The target is a bacterial cysteine-rich CPCC domain-containing protein.

Target sequence: MNYACPCCGYLTFDEKPCGSFEICPVCYWEDDNIQNDNPTRKGGANGVCLNEAKKNFAKFGAIKVEFVKTVRKPLPEESSRSID

Starting antibody Fv, with each chain numbered sequentially: VH: EVKLHQSGAELVNPGASVKISCKAPGYNLTIFLMEWVKQRPGHGLEWIGEIFPELDEINYNEKFKDKATFTADTSSNTAYMQLSSLTSDDSAVYYCAKRPPFYWGQGTTVTVSS VL: DIELTQSPSSMYASLGERVTITCKASQDIDNDLNWFQQKPGKSPKTLIYHSNLLADGVPSRFSGSGSGQDYSLIISSLEFEDMGIYYCLQDYSDEWTFGGGTKLELK

In silico complex, binder last:
């Protein structure tokens, strides 16, 4: 069972994101439970806060612009529902 | 490639309401943003607002907060915009667009007759 | 609201010509600037996002540049299919605004 990324919402984590250090392959958010739980906190693994990361993902598809060419599109099974 | 399908053209009387649908096959609406945009000749493009179903967040442009209402039906993968109390100023082409990045629907023409 | 001023409002250009369209913001928008192409009777098509990132499926003759308040869309060698109206959009603020458009016509 995969778990949703706190930033992009795709089911990209192998375990519940509570500080696993896994990096989401779709948006590049690293699972830092302090930042997950405190969405305005900039310090930590990601260098941007969760709220900023969500806005950046909405704008250009990654938590930071330097990762746009590193990330990939979500797989069909990473969506919360089947392709209709 | 993302394909957004909008409902067909509407011809409506002043004072009525219209509900425009935007279907996003191949994408889960609960995990991305849907934008709504108005286009009139001579008035350019105007952002109406956005809905982010995953966070249960809706943001309206202040100009449209009393005109437009956004909803989403995640079971049918469809977003909706209802326009109320229609006037001739509401005659326009309305687009939905998906983020990220921007992919646009084909547009829905609304014509408010007298 | 953040105003976007596009220049020129219309222009004629020849096939193979380098075309530059500008968009000036009323304040610094931190590269949150997008470019769209719209052909008559068609929906807009995204060309460039975040100032200089090329959208999927867009020919490499399109590029974007700029920072702060000053942004440009560049077509390195104009093709017949590039005729249409080009718009900029800022998504820096919570209230997005569009430029007035630039109509590009074949000379």
């Amino acid at each position: 069972m995969n778990y949703a990324c706190p930033c992009c919402g795709y089911l990209t984590f192998d375990e519940k994101p509570c500080g696993s250090f896994e990096i989401c392959p779709v948006c590049y958010w690293e699972d830092d439970n302090i930042q997950n739980d405190n969405p305005t906190r900039k310090g930590g693994a990601n260098g941007v806060c969760l709220n900023e990361a969500k806005k950046n993902f909405a704008k250009f598809g990654a938590i930071k612009v330097e990762f746009v060419k590193t990330v990939r599109k979500p797989l069909p099974e990473e969506s919360s529902r089947s392709i209709d | 490639e993302v394909k957004l399908h909008q409902s067909g053209a509407e011809l409506v009387n002043p004072g009525a309401s219209v509900k425009i649908s935007c279907k996003a096959p191949g994408y889960n609406l609960t995990i991305f943003l849907m934008e709504w945009v108005k286009q009139r000749p001579g008035h350019g493009l105007e952002w109406i607002g956005e809905i982010f179903p995953e966070l249960d967040e809706i943001n309206y442009n202040e100009k449209f907060k009393d005109k437009a209402t956004f909803t989403a039906d995640t079971s049918s993968n469809t977003a909706y915009m209802q326009l109320s109390s229609l006037t001739s100023d509401d005659s326009a082409v309305y687009y939905c667009a998906k983020r990220p990045p921007f992919y646009w629907g084909q547009g829905t023409t609304v014509t408010v007759s007298s | 609201d953040i105003e976007l001023t596009q220049s020129p409002s219309s222009m004629y250009a020849s096939l193979g010509e380098r075309v530059t369209i500008t968009c000036k913001a009323s304040q610094d928008i931190d590269n949150d600037l997008n470019w769209f192409q719209q052909k008559p009777g068609k929906s807009p098509k995204t060309l460039i996002y975040h100032s200089n990132l090329l959208a999927d499926g867009v020919p490499s003759r399109f590029s974007g540049s700029g920072s702060g308040q000053d942004y440009s869309l560049i077509i390195s060698s104009l093709e017949f299919e590039d005729m249409g109206i080009y718009y900029c959009l800022q998504d820096y603020s919570d209230e997005w605004t569009f430029g007035g458009g630039t109509k590009l016509e074949l000379k």

All structures and changes in binding described here come from computation, not experiment.

Heavy-chain Pro100, in CDR-H3, rests against the target's Phe57 and Ala58, and light-chain Asp32 forms a salt bridge with target Lys59. What do the replacements Pro100→Met/Asp32→Tyr do?

Prediction: Modelled binding stays about the same, so the starting sequence remains the working design. The antibody shifts, bringing Met100 against target Lys59 and Phe60, and Tyr32 against Val65. New hydrophobic contacts may offset the lost salt bridge.

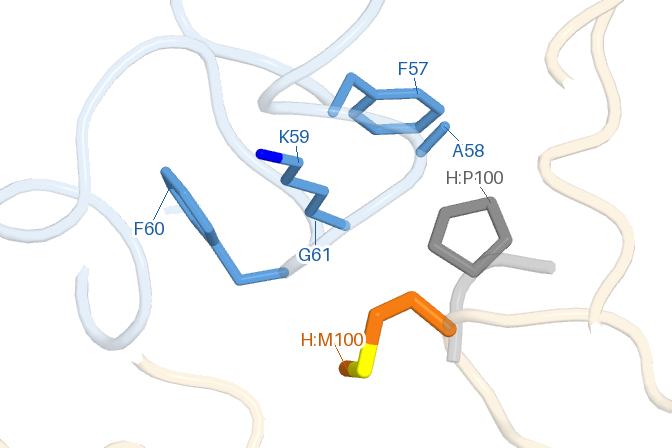
Heavy-chain Pro100→Met near target Phe57 to Phe60, with the old side chain gray, the new one orange and target residues blue. Each close-up shows one of several predicted models, with close polar atoms joined by dashes; the description keeps to bonds found in a majority of the models.

Light-chain Leu53 lies against target Val68. What happens when heavy-chain Pro100, beside target Phe57 and Ala58, changes along with it in Pro100→Val/Leu53→Ile?

Prediction: Little changes in predicted binding, and neither replacement is kept. The pose moves again: Val100 meets target Phe60, Ile53 has no stable partner, and the salt bridge to Lys59 disappears. Added heavy-chain packing appears to balance the light-chain losses.

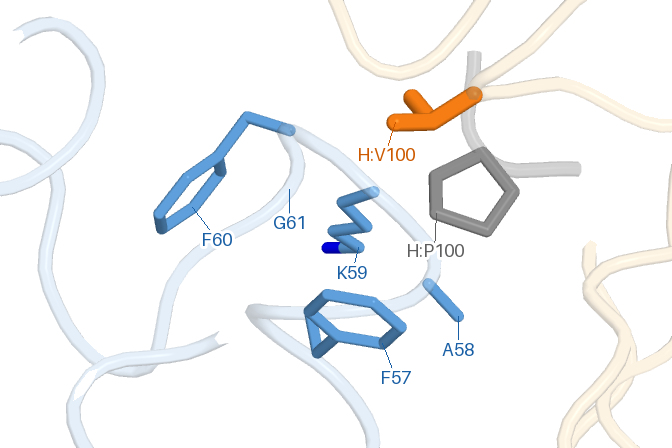
Heavy-chain Pro100→Val beside target Phe57, Ala58 and Phe60.

Heavy-chain Asn28 contacts target Arg81, while heavy-chain Glu54, in CDR-H2, has no consistent partner. How does Asn28→Ile/Glu54→Trp fare?

Prediction: The pair is computed to be favorable and enters the working design. Ile28 only grazes Arg81. Trp54 lies against target Gly9 and Lys54, hydrogen-bonds to the Cys7 backbone and makes a backbone hydrogen bond to Lys54. Indole offers a broad face and a hydrogen-bond donor, which plausibly suits the exposed backbone of this cysteine-rich loop, although this design does not separate the two replacements.

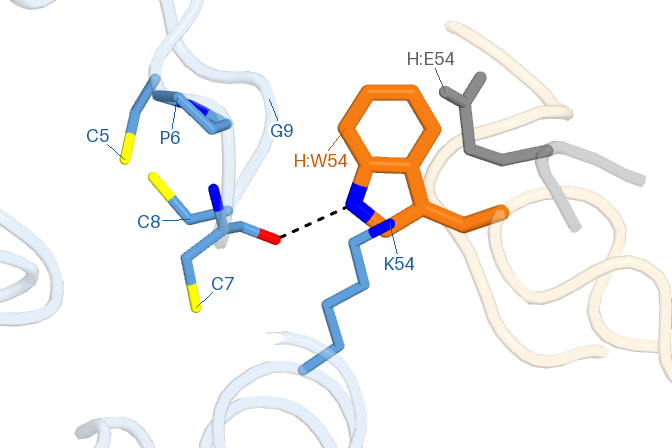
Heavy-chain Glu54→Trp near target Cys7, Gly9 and Lys54, with the old binder overlaid on the new pose.

Heavy-chain Leu33 sits against target Ala58, and heavy-chain Pro53 makes no lasting contact. What follows from Leu33→Val/Pro53→Gln?

Prediction: The modelled interaction gets much stronger, and both replacements are carried forward. Val33 just brushes Ala58 and Gln53 has no stable partner, so their own contacts do not explain the gain. Neighboring Trp54 adds a hydrogen bond to the backbone of target Pro6. A smaller side chain at 33, or the removal of proline's constraint, may let CDR-H2 settle better.

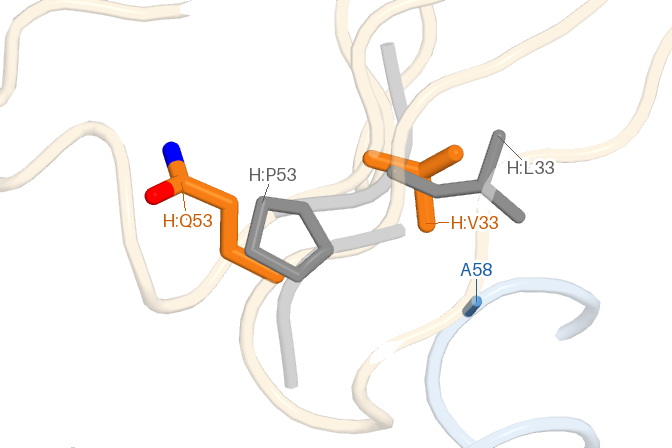
Heavy-chain Leu33→Val/Pro53→Gln with target Ala58.

Heavy-chain Ile28 lightly touches target Ser79, Ser80 and Arg81, and heavy-chain Arg99 grazes target Ala58 and Lys59. What is the effect of Ile28→Asn/Arg99→Gln?

Prediction: This is predicted to weaken binding, so the working design stands. Asn28 skims only Ser80, Gln99 skims only Ala58, and heavy-chain Phe52 loses its packing against Ala58. Arginine's long side chain may help support the loops around that helix.

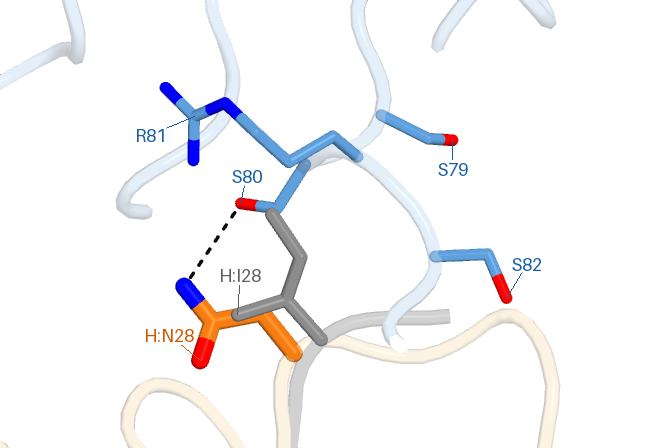
Heavy-chain Ile28→Asn beside target Ser79, Ser80 and Arg81.

Heavy-chain Pro100 contacts target Phe57 and Ala58, whereas light-chain Glu95 has no steady partner. What comes of Pro100→Gly/Glu95→His?

Prediction: By the model, this design is far less likely to bind, and it is dropped. Gly100 trades packing for a backbone-to-backbone hydrogen bond with Ala58, and His95 finds no partner. Heavy-chain Trp54 loses its bonds to target Pro6 and Lys54. Methionine and valine were tolerated at 100, so glycine may offer too little nonpolar surface or too much flexibility.

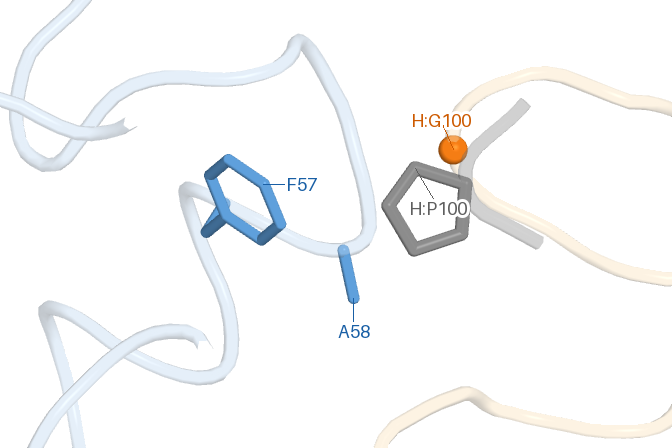
Heavy-chain Pro100→Gly beside target Phe57 and Ala58.

Heavy-chain Arg99 brushes target Ala58 and Lys59, next to where Pro100 meets Phe57 and Ala58. How does Arg99→Gln/Pro100→Gly turn out?

Prediction: It is computed to be highly unfavorable and is not kept. Gln99 packs against Lys59, but Gly100 makes only glancing contact, and Trp54 again loses its bonds to Pro6 and Lys54. The recurrence suggests that glycine in CDR-H3 disturbs the seating of CDR-H2, though Gln99 may contribute.

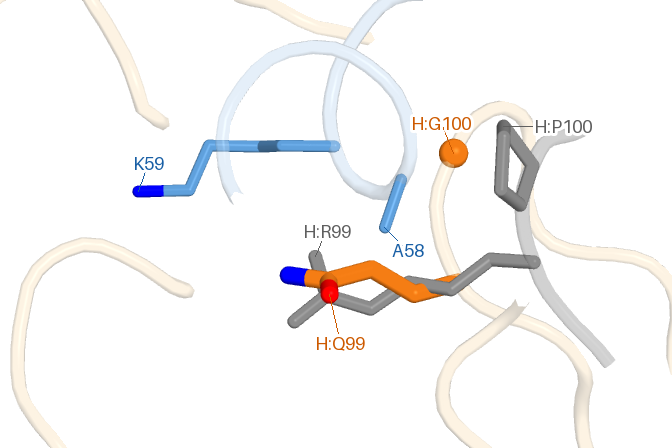
Heavy-chain Arg99→Gln/Pro100→Gly near target Ala58 and Lys59, with the old binder overlaid on the new pose.

Heavy-chain Val33 grazes target Ala58, and heavy-chain Phe52 lies against target Lys54 and Ala58. What does Val33→Arg/Phe52→Tyr do?

Prediction: Modelled binding becomes much weaker, leaving the working design unchanged. Arg33 reaches Ala58, but Tyr52 has no stable contact, and Trp54 loses its hydrogen bonds to target Pro6, Cys7 and Lys54. A long charged side chain and an extra hydroxyl may crowd this nonpolar spot; either could be responsible.

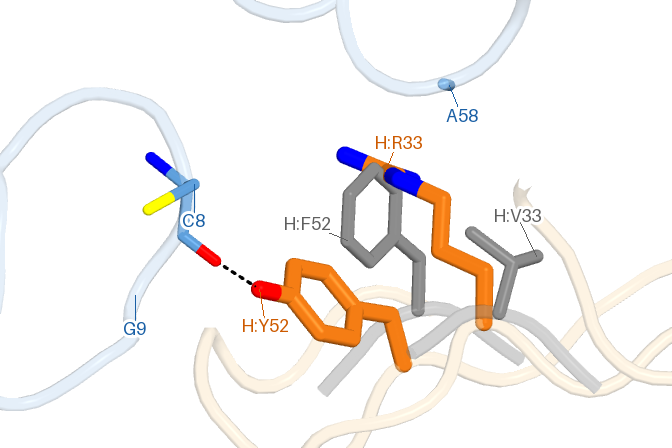
Heavy-chain Val33→Arg/Phe52→Tyr near target Cys8, Gly9 and Ala58, with the old binder overlaid on the new pose.

Heavy-chain Leu55 nestles against the target's helical Asn51, Lys54 and Lys55, and light-chain Asp91 makes a backbone hydrogen bond to target Lys59. What happens with Leu55→Phe/Asp91→Asn?

Prediction: The pair is predicted to weaken binding greatly and is set aside. Phe55 retains only Lys54, Asn91 scarcely reaches Lys59, and heavy-chain Phe52 comes off the helix. A flat ring may fit less well than branched leucine, and removing a negative charge near Lys59 could add to the cost.

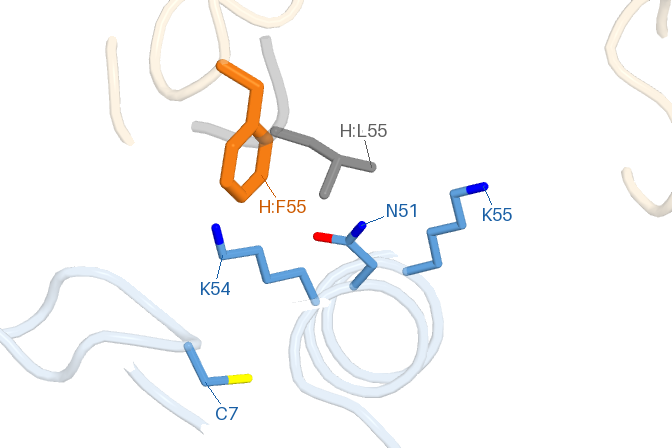
Heavy-chain Leu55→Phe beside target Asn51, Lys54 and Lys55.

Heavy-chain Phe32 and Met34, both in CDR-H1, have no consistent contact with the target. What results from Phe32→Ile/Met34→Leu?

Prediction: The modelled interaction gets stronger, and this becomes the working design. Ile32 lightly touches target Tyr10, Leu34 has no partner, and a salt bridge from heavy-chain Glu57 to target Lys55 is lost. These contacts do not account for the gain, which may come from how the loop is supported internally.

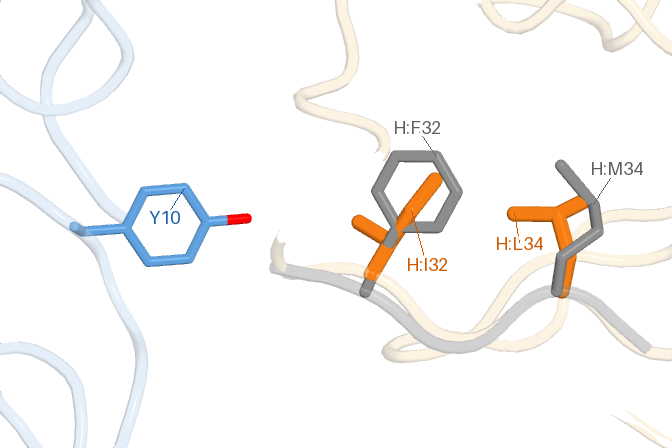
Heavy-chain Phe32→Ile/Met34→Leu with target Tyr10.

Heavy-chain Ile28 now rests on target Ser79, while heavy-chain Leu34 makes no steady contact. How does Ile28→Asn/Leu34→Met compare?

Prediction: Computed binding is about level, and the working design is retained. Asn28 skims Ser79 and Ser80, and Met34 has no partner. Unless their effects cancel, neither position matters much, which points tentatively to Ile32 in the previous gain and to Gln99 in the earlier loss with Asn28.

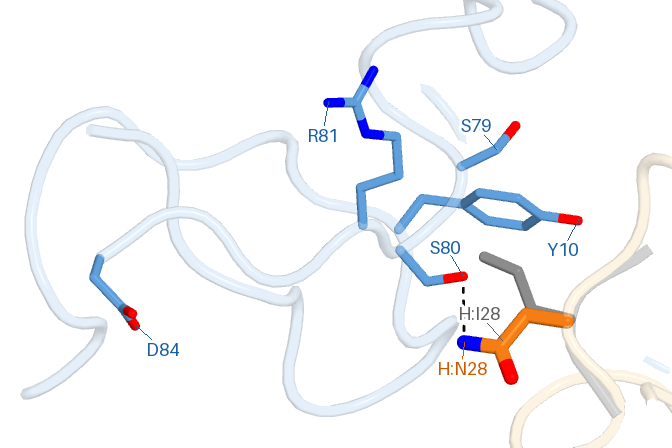
Heavy-chain Ile28→Asn beside target Ser79, Ser80 and Arg81.

Heavy-chain Val33 brushes target Ala58, and heavy-chain Leu55 contacts target Asn51, Lys54 and Lys55. What is the outcome of Val33→Met/Leu55→Thr?

Prediction: The model makes this design less likely to bind, so it is not adopted. Met33 still only brushes Ala58, and Thr55 keeps just Lys54. Heavy-chain Phe52 loses Ala58, and Trp54 loses its bond to Pro6. Threonine is probably too short to cover the surface that leucine does.

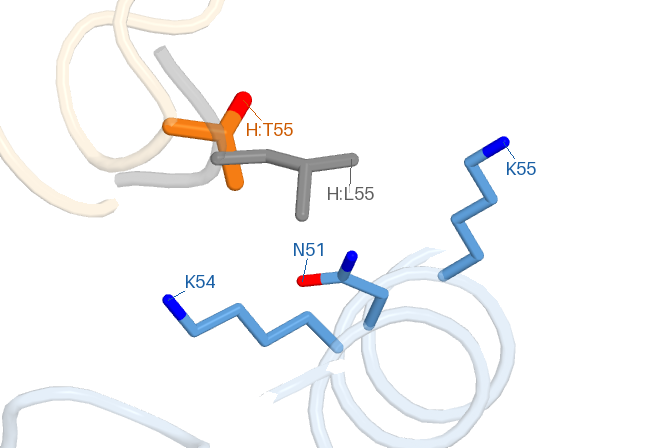
Heavy-chain Leu55→Thr beside target Asn51, Lys54 and Lys55.

Heavy-chain Arg99 now lies against target Ala58, with heavy-chain Leu55 still on Asn51, Lys54 and Lys55. What does Leu55→Gln/Arg99→Ser bring?

Prediction: The combination is computed to be very unfavorable and is discarded. Gln55 contacts only Lys54, and Ser99 hydrogen-bonds to the Ala58 backbone. Heavy-chain Phe52 and Trp54 lose their packing against target Ala58 and Cys8, respectively. The new polar bond seems a poor exchange for the lost packing.

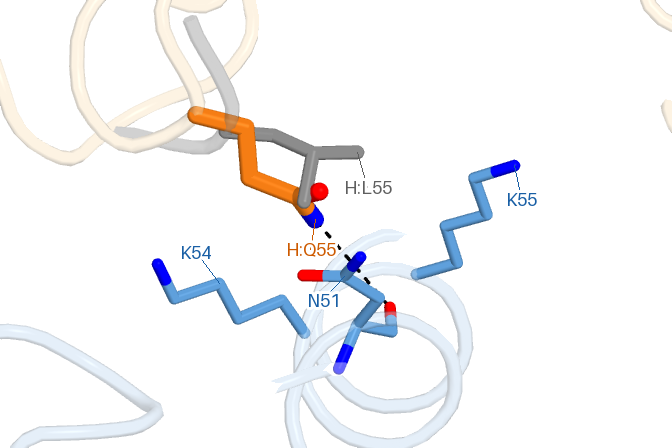
Heavy-chain Leu55→Gln beside target Asn51, Lys54 and Lys55.

Light-chain Tyr49, a framework residue, sits against target Phe60, and light-chain Asp91 has its backbone hydrogen bond to target Lys59. What about Tyr49→His/Asp91→Glu?

Prediction: There is no clear change in modelled binding, and the working design stays. His49 still packs against Phe60, suggesting that a smaller ring suffices. Glu91 only grazes Lys59 but keeps the negative charge, so the hydrogen bond itself may be dispensable.

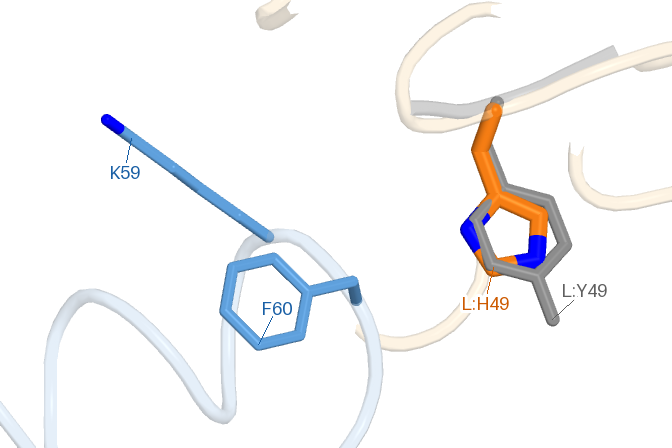
Light-chain Tyr49→His beside target Lys59 and Phe60.

Heavy-chain Thr30 has no stable partner, and light-chain Tyr92 just reaches target Lys59. How does Thr30→Val/Tyr92→Asp fare?

Prediction: The pair is computed to be roughly neutral and is not carried forward. Val30 skims target Arg81, heavy-chain Ile28 gains packing there, and Asp92 remains at the fringe of Lys59 without forming a salt bridge. Both positions seem too peripheral to matter much.

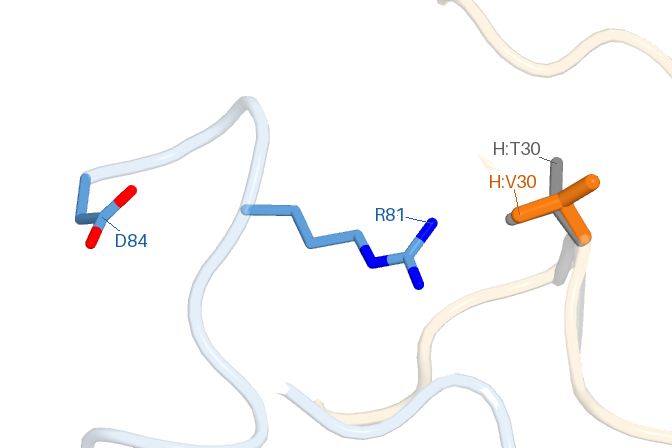
Heavy-chain Thr30→Val near target Arg81 and Asp84.

Heavy-chain Leu55 covers target Asn51, Lys54 and Lys55, and heavy-chain Glu57 lightly touches target Lys55. What follows from Leu55→Trp/Glu57→Arg?

Prediction: The modelled interaction gets far weaker, so both replacements are dropped. Trp55 contacts Asn51 and Lys54 but not Lys55, which Arg57 only grazes. Heavy-chain Phe52 leaves the helix, and Trp54 loses target Cys8. The bulky ring may displace its neighbors, while arginine brings positive charge toward a lysine-rich surface.

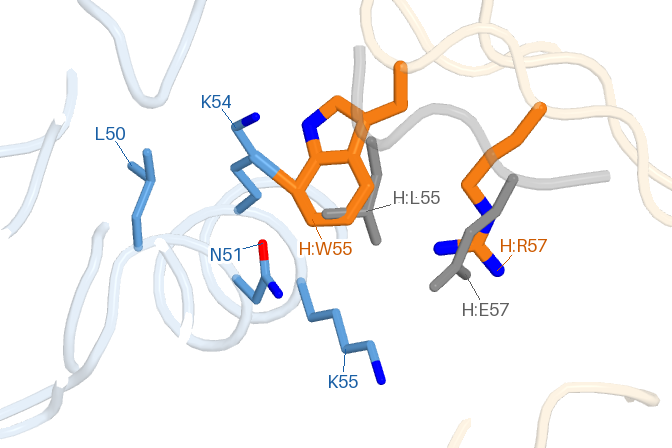
Heavy-chain Leu55→Trp/Glu57→Arg beside target Asn51, Lys54 and Lys55.

With light-chain Tyr49 against target Phe60 and light-chain Asp91 hydrogen-bonded to target Lys59, what does Tyr49→Phe/Asp91→Glu do?

Prediction: Predicted binding is essentially unchanged, and the working design holds. Phe49 keeps the Phe60 contact, and here Glu91 preserves the backbone hydrogen bond. Tyrosine's hydroxyl appears unnecessary, and either acid seems acceptable at 91.

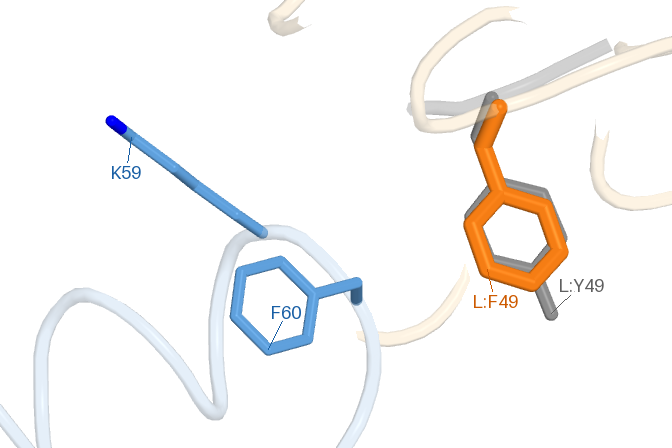
Light-chain Tyr49→Phe beside target Lys59 and Phe60.

The best design overall carries heavy-chain Asn28→Ile/Phe32→Ile/Leu33→Val/Met34→Leu/Pro53→Gln/Glu54→Trp and the original light chain. It is predicted to bind much more strongly than the starting antibody, with a confidently modelled interface.

Final sequence: VH: EVKLHQSGAELVNPGASVKISCKAPGYILTIIVLEWVKQRPGHGLEWIGEIFQWLDEINYNEKFKDKATFTADTSSNTAYMQLSSLTSDDSAVYYCAKRPPFYWGQGTTVTVSS VL: DIELTQSPSSMYASLGERVTITCKASQDIDNDLNWFQQKPGKSPKTLIYHSNLLADGVPSRFSGSGSGQDYSLIISSLEFEDMGIYYCLQDYSDEWTFGGGTKLELK

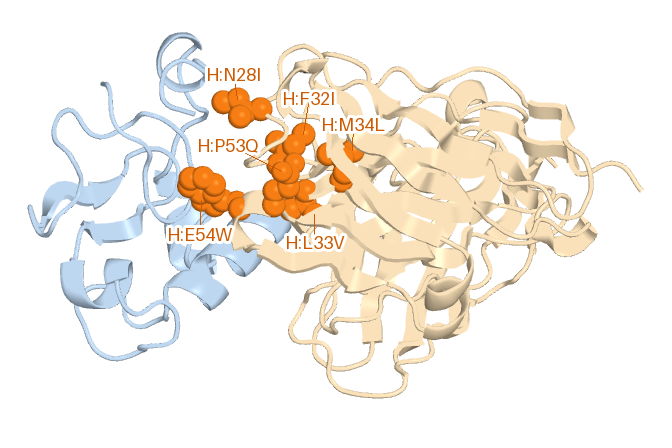
The final complex, with the target pale blue, the binder pale orange and side chains that differ from the start as orange spheres.

For this target, the predictions favor a heavy chain that spans the cysteine-rich loop and the helix from Asn51 to Lys59. Heavy-chain Trp54 supplies a large ring and hydrogen bonds to the backbone of target Pro6 and Cys7, while Ile31 covers target Gly9 and Tyr10. Along the helix, the predictions favor heavy-chain Phe52, a medium-sized branched Leu55, a long Arg99 and a nonpolar side chain such as proline at 100. Val33 with Gln53, and Ile32 with Leu34, appear to help indirectly.

On the light chain, the favored pattern places acidic residues at 32 and 91 near target Lys59 and at 56 near Lys73. A ring at 49 joins His50 against target Phe60, and Leu53 meets Val68.

The predictions argue against glycine at heavy-chain 100, aromatic or polar substitutes for Leu55, shorter polar residues at 99, and Arg33 together with Tyr52. Each was tried alongside another replacement, so individual blame is uncertain, but designs that loosen heavy-chain Phe52 or Trp54 are consistently predicted to bind more weakly.